The target is an XRE family transcriptional regulator from Bacillales, or possibly one domain of it.

Target sequence: MEYGAILRACRKRKGWTQEDLAHELDIEQADVSRFENDRKELPMTLFQKWAMVTGSQDVLVAFIAGMEGMSILTNILSTVGTSVIGGFISFLL

Starting binder: SLIRMKAQKIINVLRALAISIAKVAGATRKESIDKNGALVIDNTGTSKKSGDIATLRMTALFDEDKRTVTLTFRKVIRGVTTEKSLTFNLN

This is the structural model for those sequences.
């Protein structure tokens, strides 16, 4: 698992398809799919670029805070990510 | 102290999440401190489809005696409130 679901959330929050993100990152769409499904280990520099281009400051801050920060973000998103946060974003878009 | 450092990590993650939500949704973000010392972050936007206002209020309350941080997320759309909370134990 590790980061795949969070990476997918970053992309979906931006409203991008896997192909859109692949183009922005200059990688293959199949690699985006592999990263999002935890089938391939994402290099650190590519992870940072992924978070930056999708406007995901929460992911960058959580990553800098280490495993505790990523755990904190995961707990928040698993509790409130769909109905509260997702509903708010989706209603305004 | 260690528990204040842990609380600050949670608060920093919340603040960054709130900034990201506002950017993605095109909402306006405002911060304040309430009477209990809790951080309050209000994201407010207007639907491009309907013109209706939506608010998302995110709060963080650090309780040093209980060694907890409680986060509350309250969404209000068309008078309908959805609220959820979670508590982090800092021990």
């Amino acid at each position: 698992m590790e980061y795949g679901a969070i990476l997918r959330a970053c992309r979906k929050r931006k409203g991008w398809t896997q192909e859109d993100l692949a183009h922005e990152l200059d990688i293959e769409q199949a690699d985006v799919s592999r990263f999002e499904n935890d089938r391939k280990e994402l290099p650190m520099t590519l992870f940072q670029k992924w978070a930056m281009v999708t406007g995901s400051q929460d992911v960058l801050v959580a990553f800098i805070a280490g495993m505790e920060g990523m755990s904190i973000l995961t707990n928040i998103l698993s509790t409130v990510g769909t109905s509260v946060i997702g509903g708010f974003i989706s209603f305004l878009l | 102290s260690l528990i204040r450092m842990k609380a600050q990590k949670i608060i920093n993650v919340l603040r960054a999440l709130a900034i990201s939500i506002a950017k993605v949704a095109g909402a306006t973000r405002k911060e304040s401190i309430d009477k209990n010392g809790a951080l309050v972050i209000d994201n407010t936007g207007t639907s491009k489809k309907s013109g209706d206002i939506a608010t998302l209020r995110m709060t963080a309350l650090f309780d040093e005696d209980k060694r907890t941080v409680t986060l509350t997320f309250r969404k209000v759309i068309r008078g309908v409130t959805t609220e959820k909370s979670l508590t982090f134990n800092l021990n």

The site is mostly helical and largely hydrophobic, running from the target's Gln57 to Leu92, with acidic side chains at Asp58 and Glu68. The 91-residue binder meets it with its first helix and one face of a sheet. All structures and binding effects described here come from computation, not measurement. Each design makes one edit to the incumbent, the best binder so far.

## Design 1: position 10

Changing isoleucine 10 to tryptophan, in the binder's first helix, gives much weaker computed binding. Isoleucine rests against the target's Ile72, and tryptophan reaches Ile76 as well. However, the binder's Leu86 loses the target's Asn75 and Ile76, and the binder's Phe88 loses Ile72. The large ring probably crowds the strand that already covers this patch. The incumbent stays.

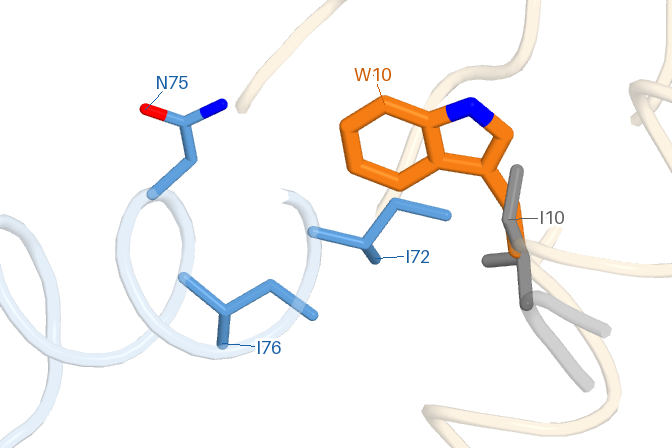
Isoleucine 10 to tryptophan near the target's Ile72, Asn75 and Ile76, with the old side chain gray, the new one orange and target residues blue. Here and below, any dashes link polar atoms that lie close in one sampled model; the text follows the consensus of the predictions, so the two can differ.

## Design 2: position 16

Alanine 16 to leucine, in the same helix, produces predicted binding equivalent to the incumbent's. Alanine touches the target's Asp58 and Val61, whereas leucine keeps only Val61. The binder's Lys9 also settles against the target's Glu68. There seems to be room for a larger side chain but little reward for it, and alanine remains.

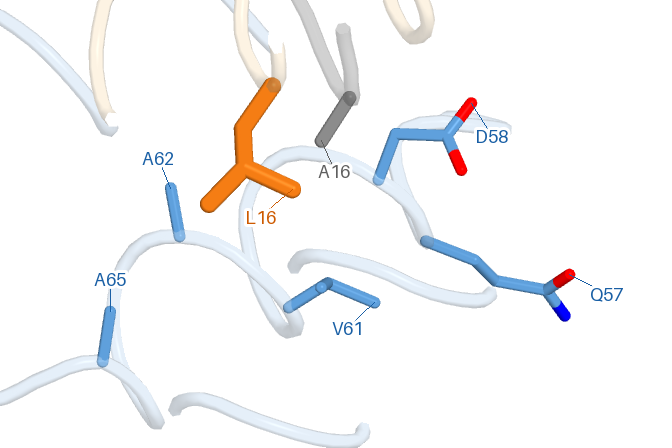
Alanine 16 to leucine, with the target's Asp58, Val61 and Ala62.

## Design 3: position 24

With valine 24 changed to isoleucine, near the end of the helix, the binder performs on par with the incumbent in the model. Both side chains are branched and hydrophobic, and both lie against the target's Ile89. The extra carbon finds no new partner, and valine is kept.

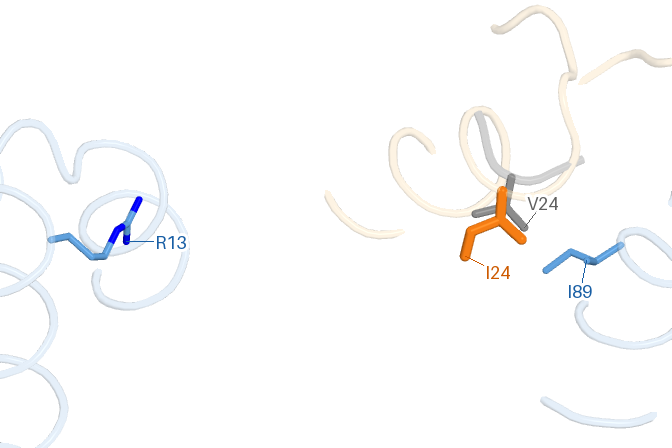
Valine 24 to isoleucine, with the target's Arg13 and Ile89.

## Design 4: position 75

Computed binding is essentially unaltered by lysine 75 to isoleucine, on the fourth strand. Lysine hydrogen-bonds to the backbone of the target's Ser83 and lies along Val84 and Phe88. Isoleucine retains only the Phe88 contact, but the binder's Phe73 picks up Val84, and the binder's Lys48 gains a backbone hydrogen bond to the target's Leu92. These gains may offset the losses. Lysine stays.

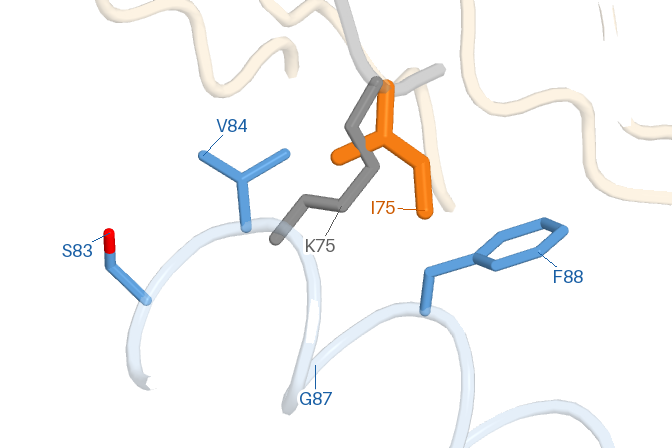
Lysine 75 to isoleucine, with the target's Ser83, Val84 and Phe88.

## Design 5: position 52

Aspartate 52 to phenylalanine, on the third strand, yields about the same predicted binding as the incumbent. Either residue touches the target's Phe91, and with the edit the binder's Lys49 also reaches the target's Leu93. An aromatic partner might seem better suited to Phe91, but several binder residues already surround that ring, so another may add little. The edit is not adopted.

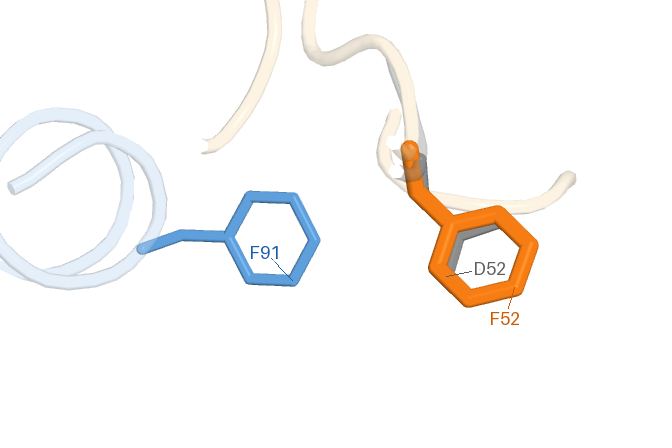
Aspartate 52 to phenylalanine beside the target's Phe91.

## Design 6: position 17

The variant with leucine 17 changed to valine, midway along the helix, outperforms the incumbent in predicted binding. Both residues contact the target's Asp58. Elsewhere, the binder's Val24 gains the target's Lys14, while the binder's Phe88 loses Ile76. The shorter side chain may let the helix sit closer, though the contacts alone do not establish why it helps. This design becomes the incumbent.

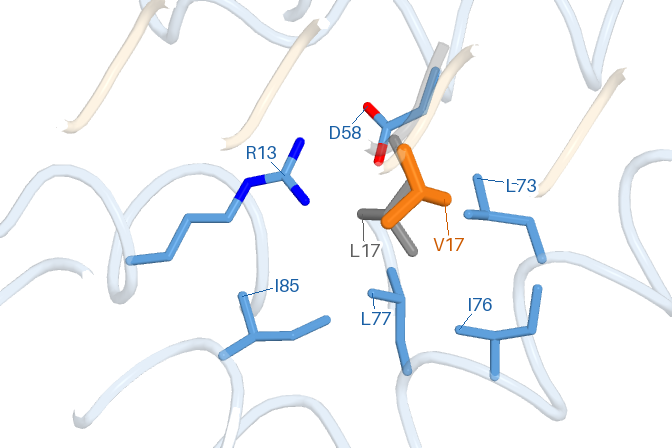
Leucine 17 to valine, with the target's Asp58, Leu73, Ile76 and Ile85.

## Design 7: position 20

The model gives weaker binding for serine 20 to phenylalanine, one helical turn further on. Serine hydrogen-bonds to the target's Asp58 side chain and to the backbone of Gln57 and Asp58. Phenylalanine has no hydroxyl and makes no lasting contact with the target. The binder's Ala16 also loses Asp58, and its Lys9 loses Ala65 and Ile72, suggesting that the helix loosens without this polar anchor. Serine is retained.

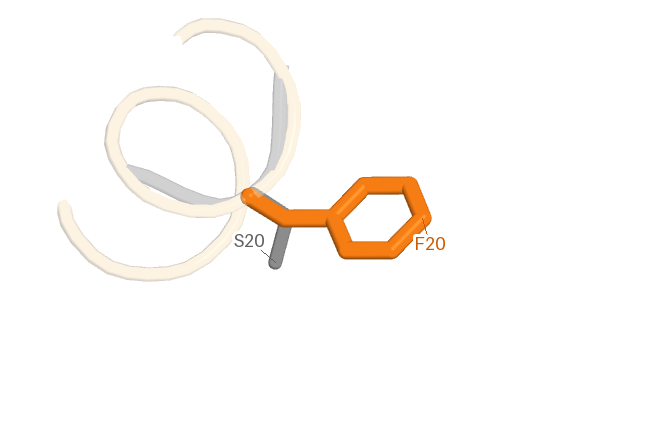
Serine 20 to phenylalanine, with the old binder laid onto the new pose and no target residue close enough to draw.

## Design 8: position 6

Lysine 6 to threonine, early in the helix, produces computed binding comparable to the incumbent's. Both side chains only graze the target's Glu68. A positive charge near an acid can be useful, but this lysine is probably too peripheral to matter. The incumbent is unchanged.

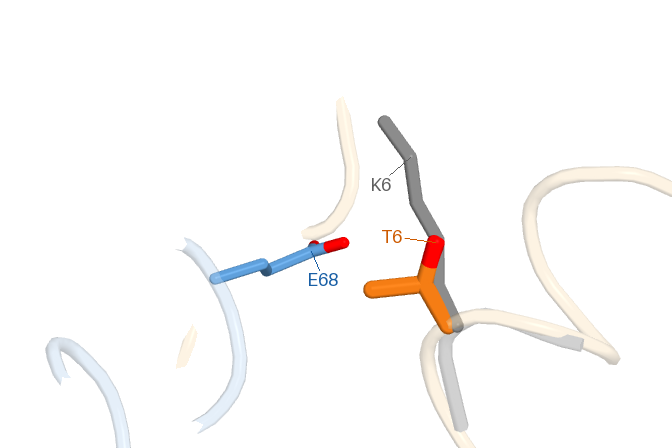
Lysine 6 to threonine near the target's Glu68.

## Design 9: position 27

Changing alanine 27 to methionine, in the loop after the helix, makes a design that fares worse than the incumbent in the model. Methionine keeps alanine's contact with the target's Phe88 and extends to Leu92. Yet the binder's Ala54 loses Leu92 and its Ala25 loses Ile89, and new hydrogen bonds from the binder's Lys48 and Lys84 do not appear to compensate. The longer chain likely disturbs a close fit built on small residues. Alanine stays.

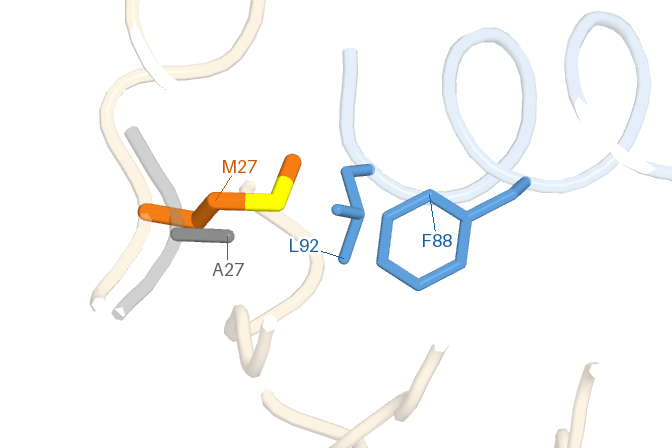
Alanine 27 to methionine, with the target's Phe88 and Leu92.

## Design 10: position 75

Weaker binding is computed for lysine 75 to histidine. Histidine still touches the target's Val84 and Phe88, but its hydrogen bond goes to the backbone of Val84 instead of Ser83. Across the interface, the binder's Lys9 loses Ala65 and Ile72, and its Val24 loses Lys14. Since isoleucine was tolerated without the Ser83 bond, that loss is an unlikely sole cause. The rigid polar ring may instead alter how the whole binder sits. The edit is dropped.

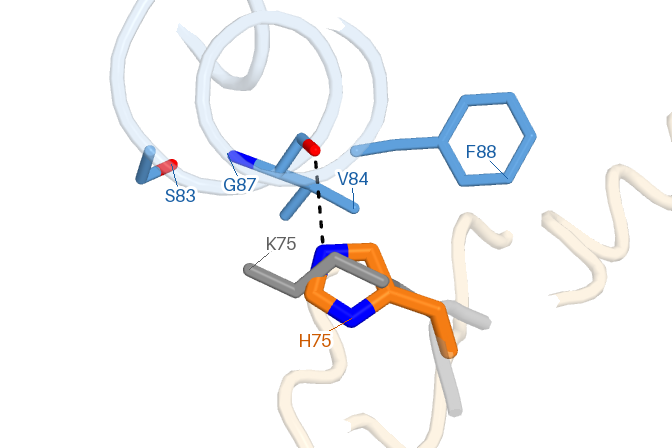
Lysine 75 to histidine, with the target's Ser83, Val84 and Phe88.

## Design 11: position 25

Alanine 25 to phenylalanine, at the end of the helix, produces far looser predicted binding than the incumbent's. Alanine fits against the target's Ile89 and Leu92, while phenylalanine keeps Ile89 and trades Leu92 for Leu93. Further back, the binder's Ala16 loses Asp58 and Val61, and its Lys9 loses Ala65. The ring plausibly acts as a wedge that lifts the helix from the target. Alanine is kept.

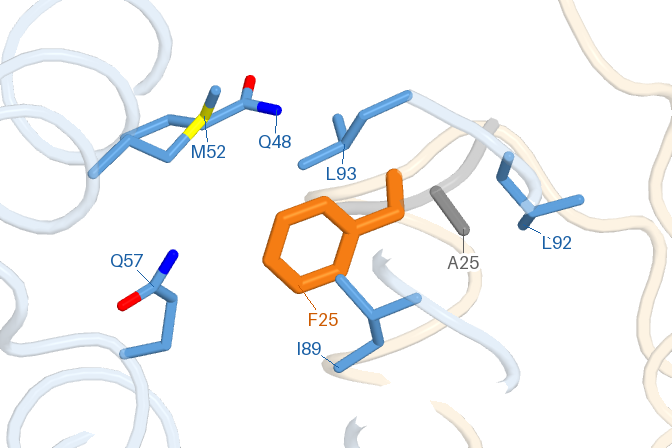
Alanine 25 to phenylalanine, with the old binder laid onto the new pose and the target's Ile89, Leu92 and Leu93 drawn.

## Design 12: position 45

With glycine 45 changed to tryptophan, on the second strand, the modelled binder performs far worse than the incumbent. Glycine only brushes the target's Phe88 and Leu92. Tryptophan meets Phe91 instead, and the binder shifts on the target. New hydrophobic contacts form with the target's Ile76 and Val80, but the binder's Lys9 loses its salt bridge to Glu68, and both Lys9 and Ile10 leave Ile72. The space above glycine is probably needed for the target's own side chains. The incumbent stands.

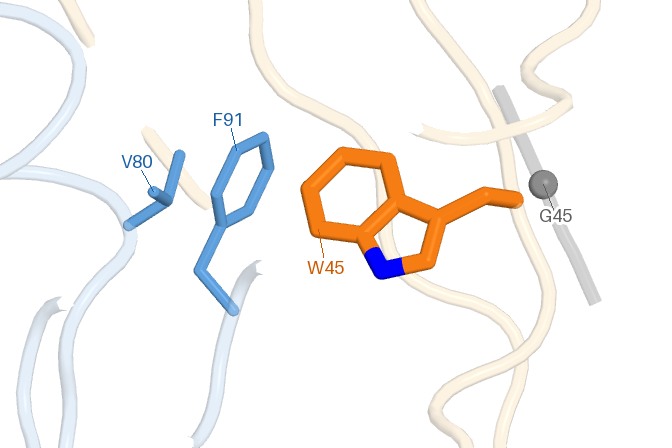
Glycine 45 to tryptophan, with the old binder laid onto the new pose and the target's Val80 and Phe91 drawn.

## Design 13: position 24

Computed binding weakens when the binder's valine 24 is changed to alanine. In the incumbent, valine touches the target's Lys14, Gly55 and Ile89, but alanine reaches only Ile89. The binder's Ile19 and Ala25 gain contacts with Gln57 and Phe88 respectively, apparently to little effect. Together with the isoleucine result, this suggests that the position needs about valine's bulk and gains nothing from slightly more. Valine remains.

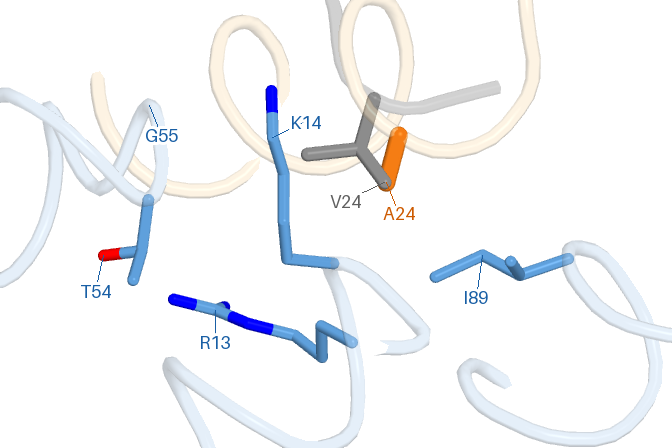
Valine 24 to alanine, with the target's Lys14, Gly55 and Ile89.

## Design 14: position 20

Serine 20 to valine results in much looser predicted binding than the incumbent's. The hydrogen bonds to the target's Gln57 and Asp58 vanish, and valine finds no stable contact. The binder's Ala16, Val17 and Val24 also lose the target's Val61, Asp58 and Lys14 respectively. Both a modest and a large hydrophobic residue lose ground here, which points to the missing hydroxyl more than to size alone. Serine stays.

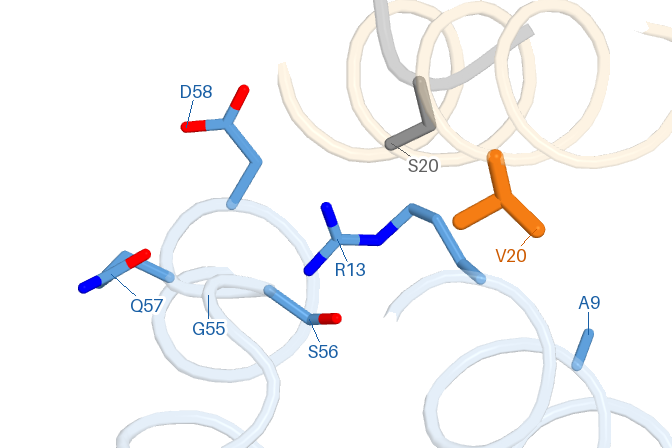
Serine 20 to valine, with the target's Gly55, Gln57 and Asp58.

## Design 15: position 48

The variant carrying lysine 48 to methionine, in the loop after the second strand, falls far below the incumbent in computed binding. Both residues make only glancing contact with the target's Leu92. Even so, the binder's Ile21 and Ala25 lose the target's Ile89, and its Val24 loses Lys14. The local contacts do not explain why this edit disturbs the helix. It is not carried forward.

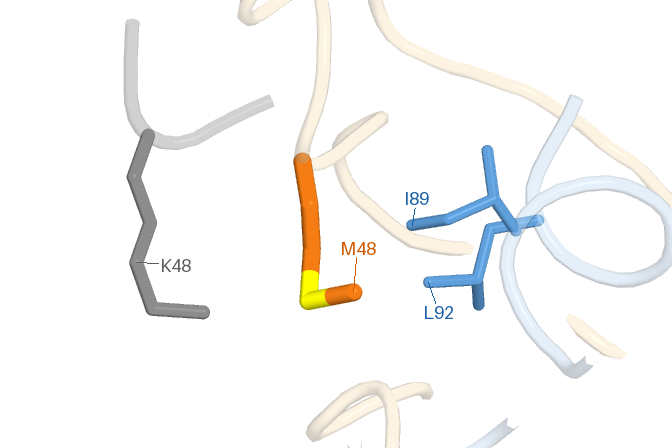
Lysine 48 to methionine, with the old binder laid onto the new pose and the target's Ile89 and Leu92 drawn.

## Design 16: position 13

The model gives tighter binding for valine 13 to isoleucine, in the first helix. Valine contacts the target's Ile72 and Leu73, and isoleucine holds both while adding Ala62 and Gly69. Those small target residues probably leave a hollow that one more carbon can fill without displacing anything. This design becomes the incumbent.

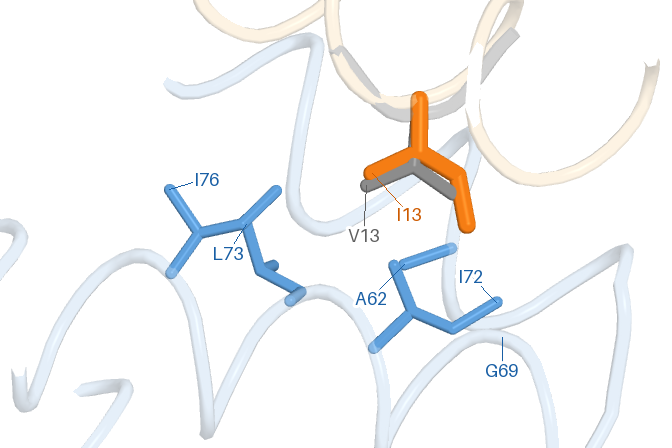
Valine 13 to isoleucine, with the target's Ala62, Gly69, Ile72 and Leu73.

## Design 17: position 23

Lysine 23 to glutamine, late in the helix, produces predicted binding level with the incumbent's. Lysine lies against the target's Gly55, which glutamine only skims. Neither that contact nor the charge appears to contribute much, and lysine is retained.

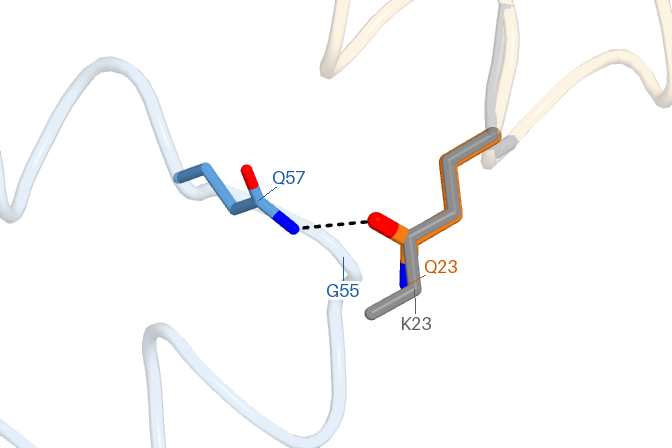
Lysine 23 to glutamine, with the target's Gly55 and Gln57.

## The resulting binder

The best design carries leucine 17 to valine and valine 13 to isoleucine. Its predicted binding is far better than the starting binder's, and its interface is modelled with confidence.

Final binder: SLIRMKAQKIINILRAVAISIAKVAGATRKESIDKNGALVIDNTGTSKKSGDIATLRMTALFDEDKRTVTLTFRKVIRGVTTEKSLTFNLN

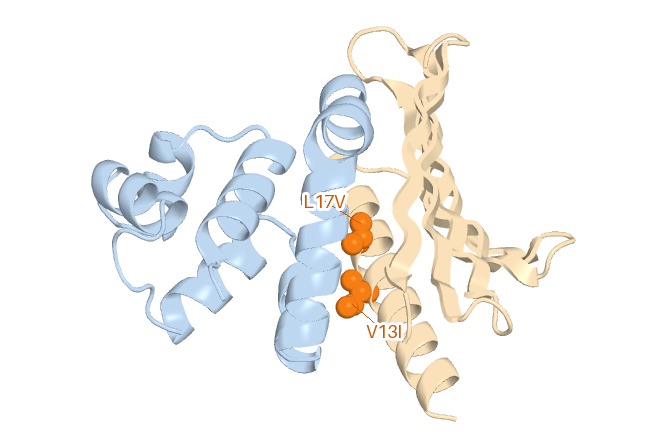
The final complex, with the target pale blue, the binder pale orange and the side chains that differ from the start as orange spheres.

## What this target wants

The predictions favor a closely fitted helix with a polar anchor. The binder's Ser20 supplies that anchor at the target's Gln57 and Asp58. Around it, the preferred side chains are branched and hydrophobic: isoleucine at 13 for the hollow by the target's Ala62 and Gly69, valine at 17, valine or isoleucine at 24, and isoleucine over tryptophan at 10.

Other modelled contacts were never edited directly. The binder's Lys9 pairs with the target's Glu68, its Ile21 meets Ile85, Phe88 and Ile89, and its Leu71, Phe73, Leu86 and Phe88 cover the target's surface from Ile72 to Val80.

Near the target's Phe88 and Leu92, the predictions favor keeping the binder small, with Ala25, Ala27 and Gly45. They also argue against hydrophobic replacements for Ser20, alanine at 24, histidine at 75 and, for unclear reasons, methionine at 48. Binder positions 6, 16, 23 and 52 tolerate the edits tried without benefit, as does isoleucine at 75. Overall, the model favors small adjustments of shape over added bulk, whose new contacts often come at the expense of existing ones.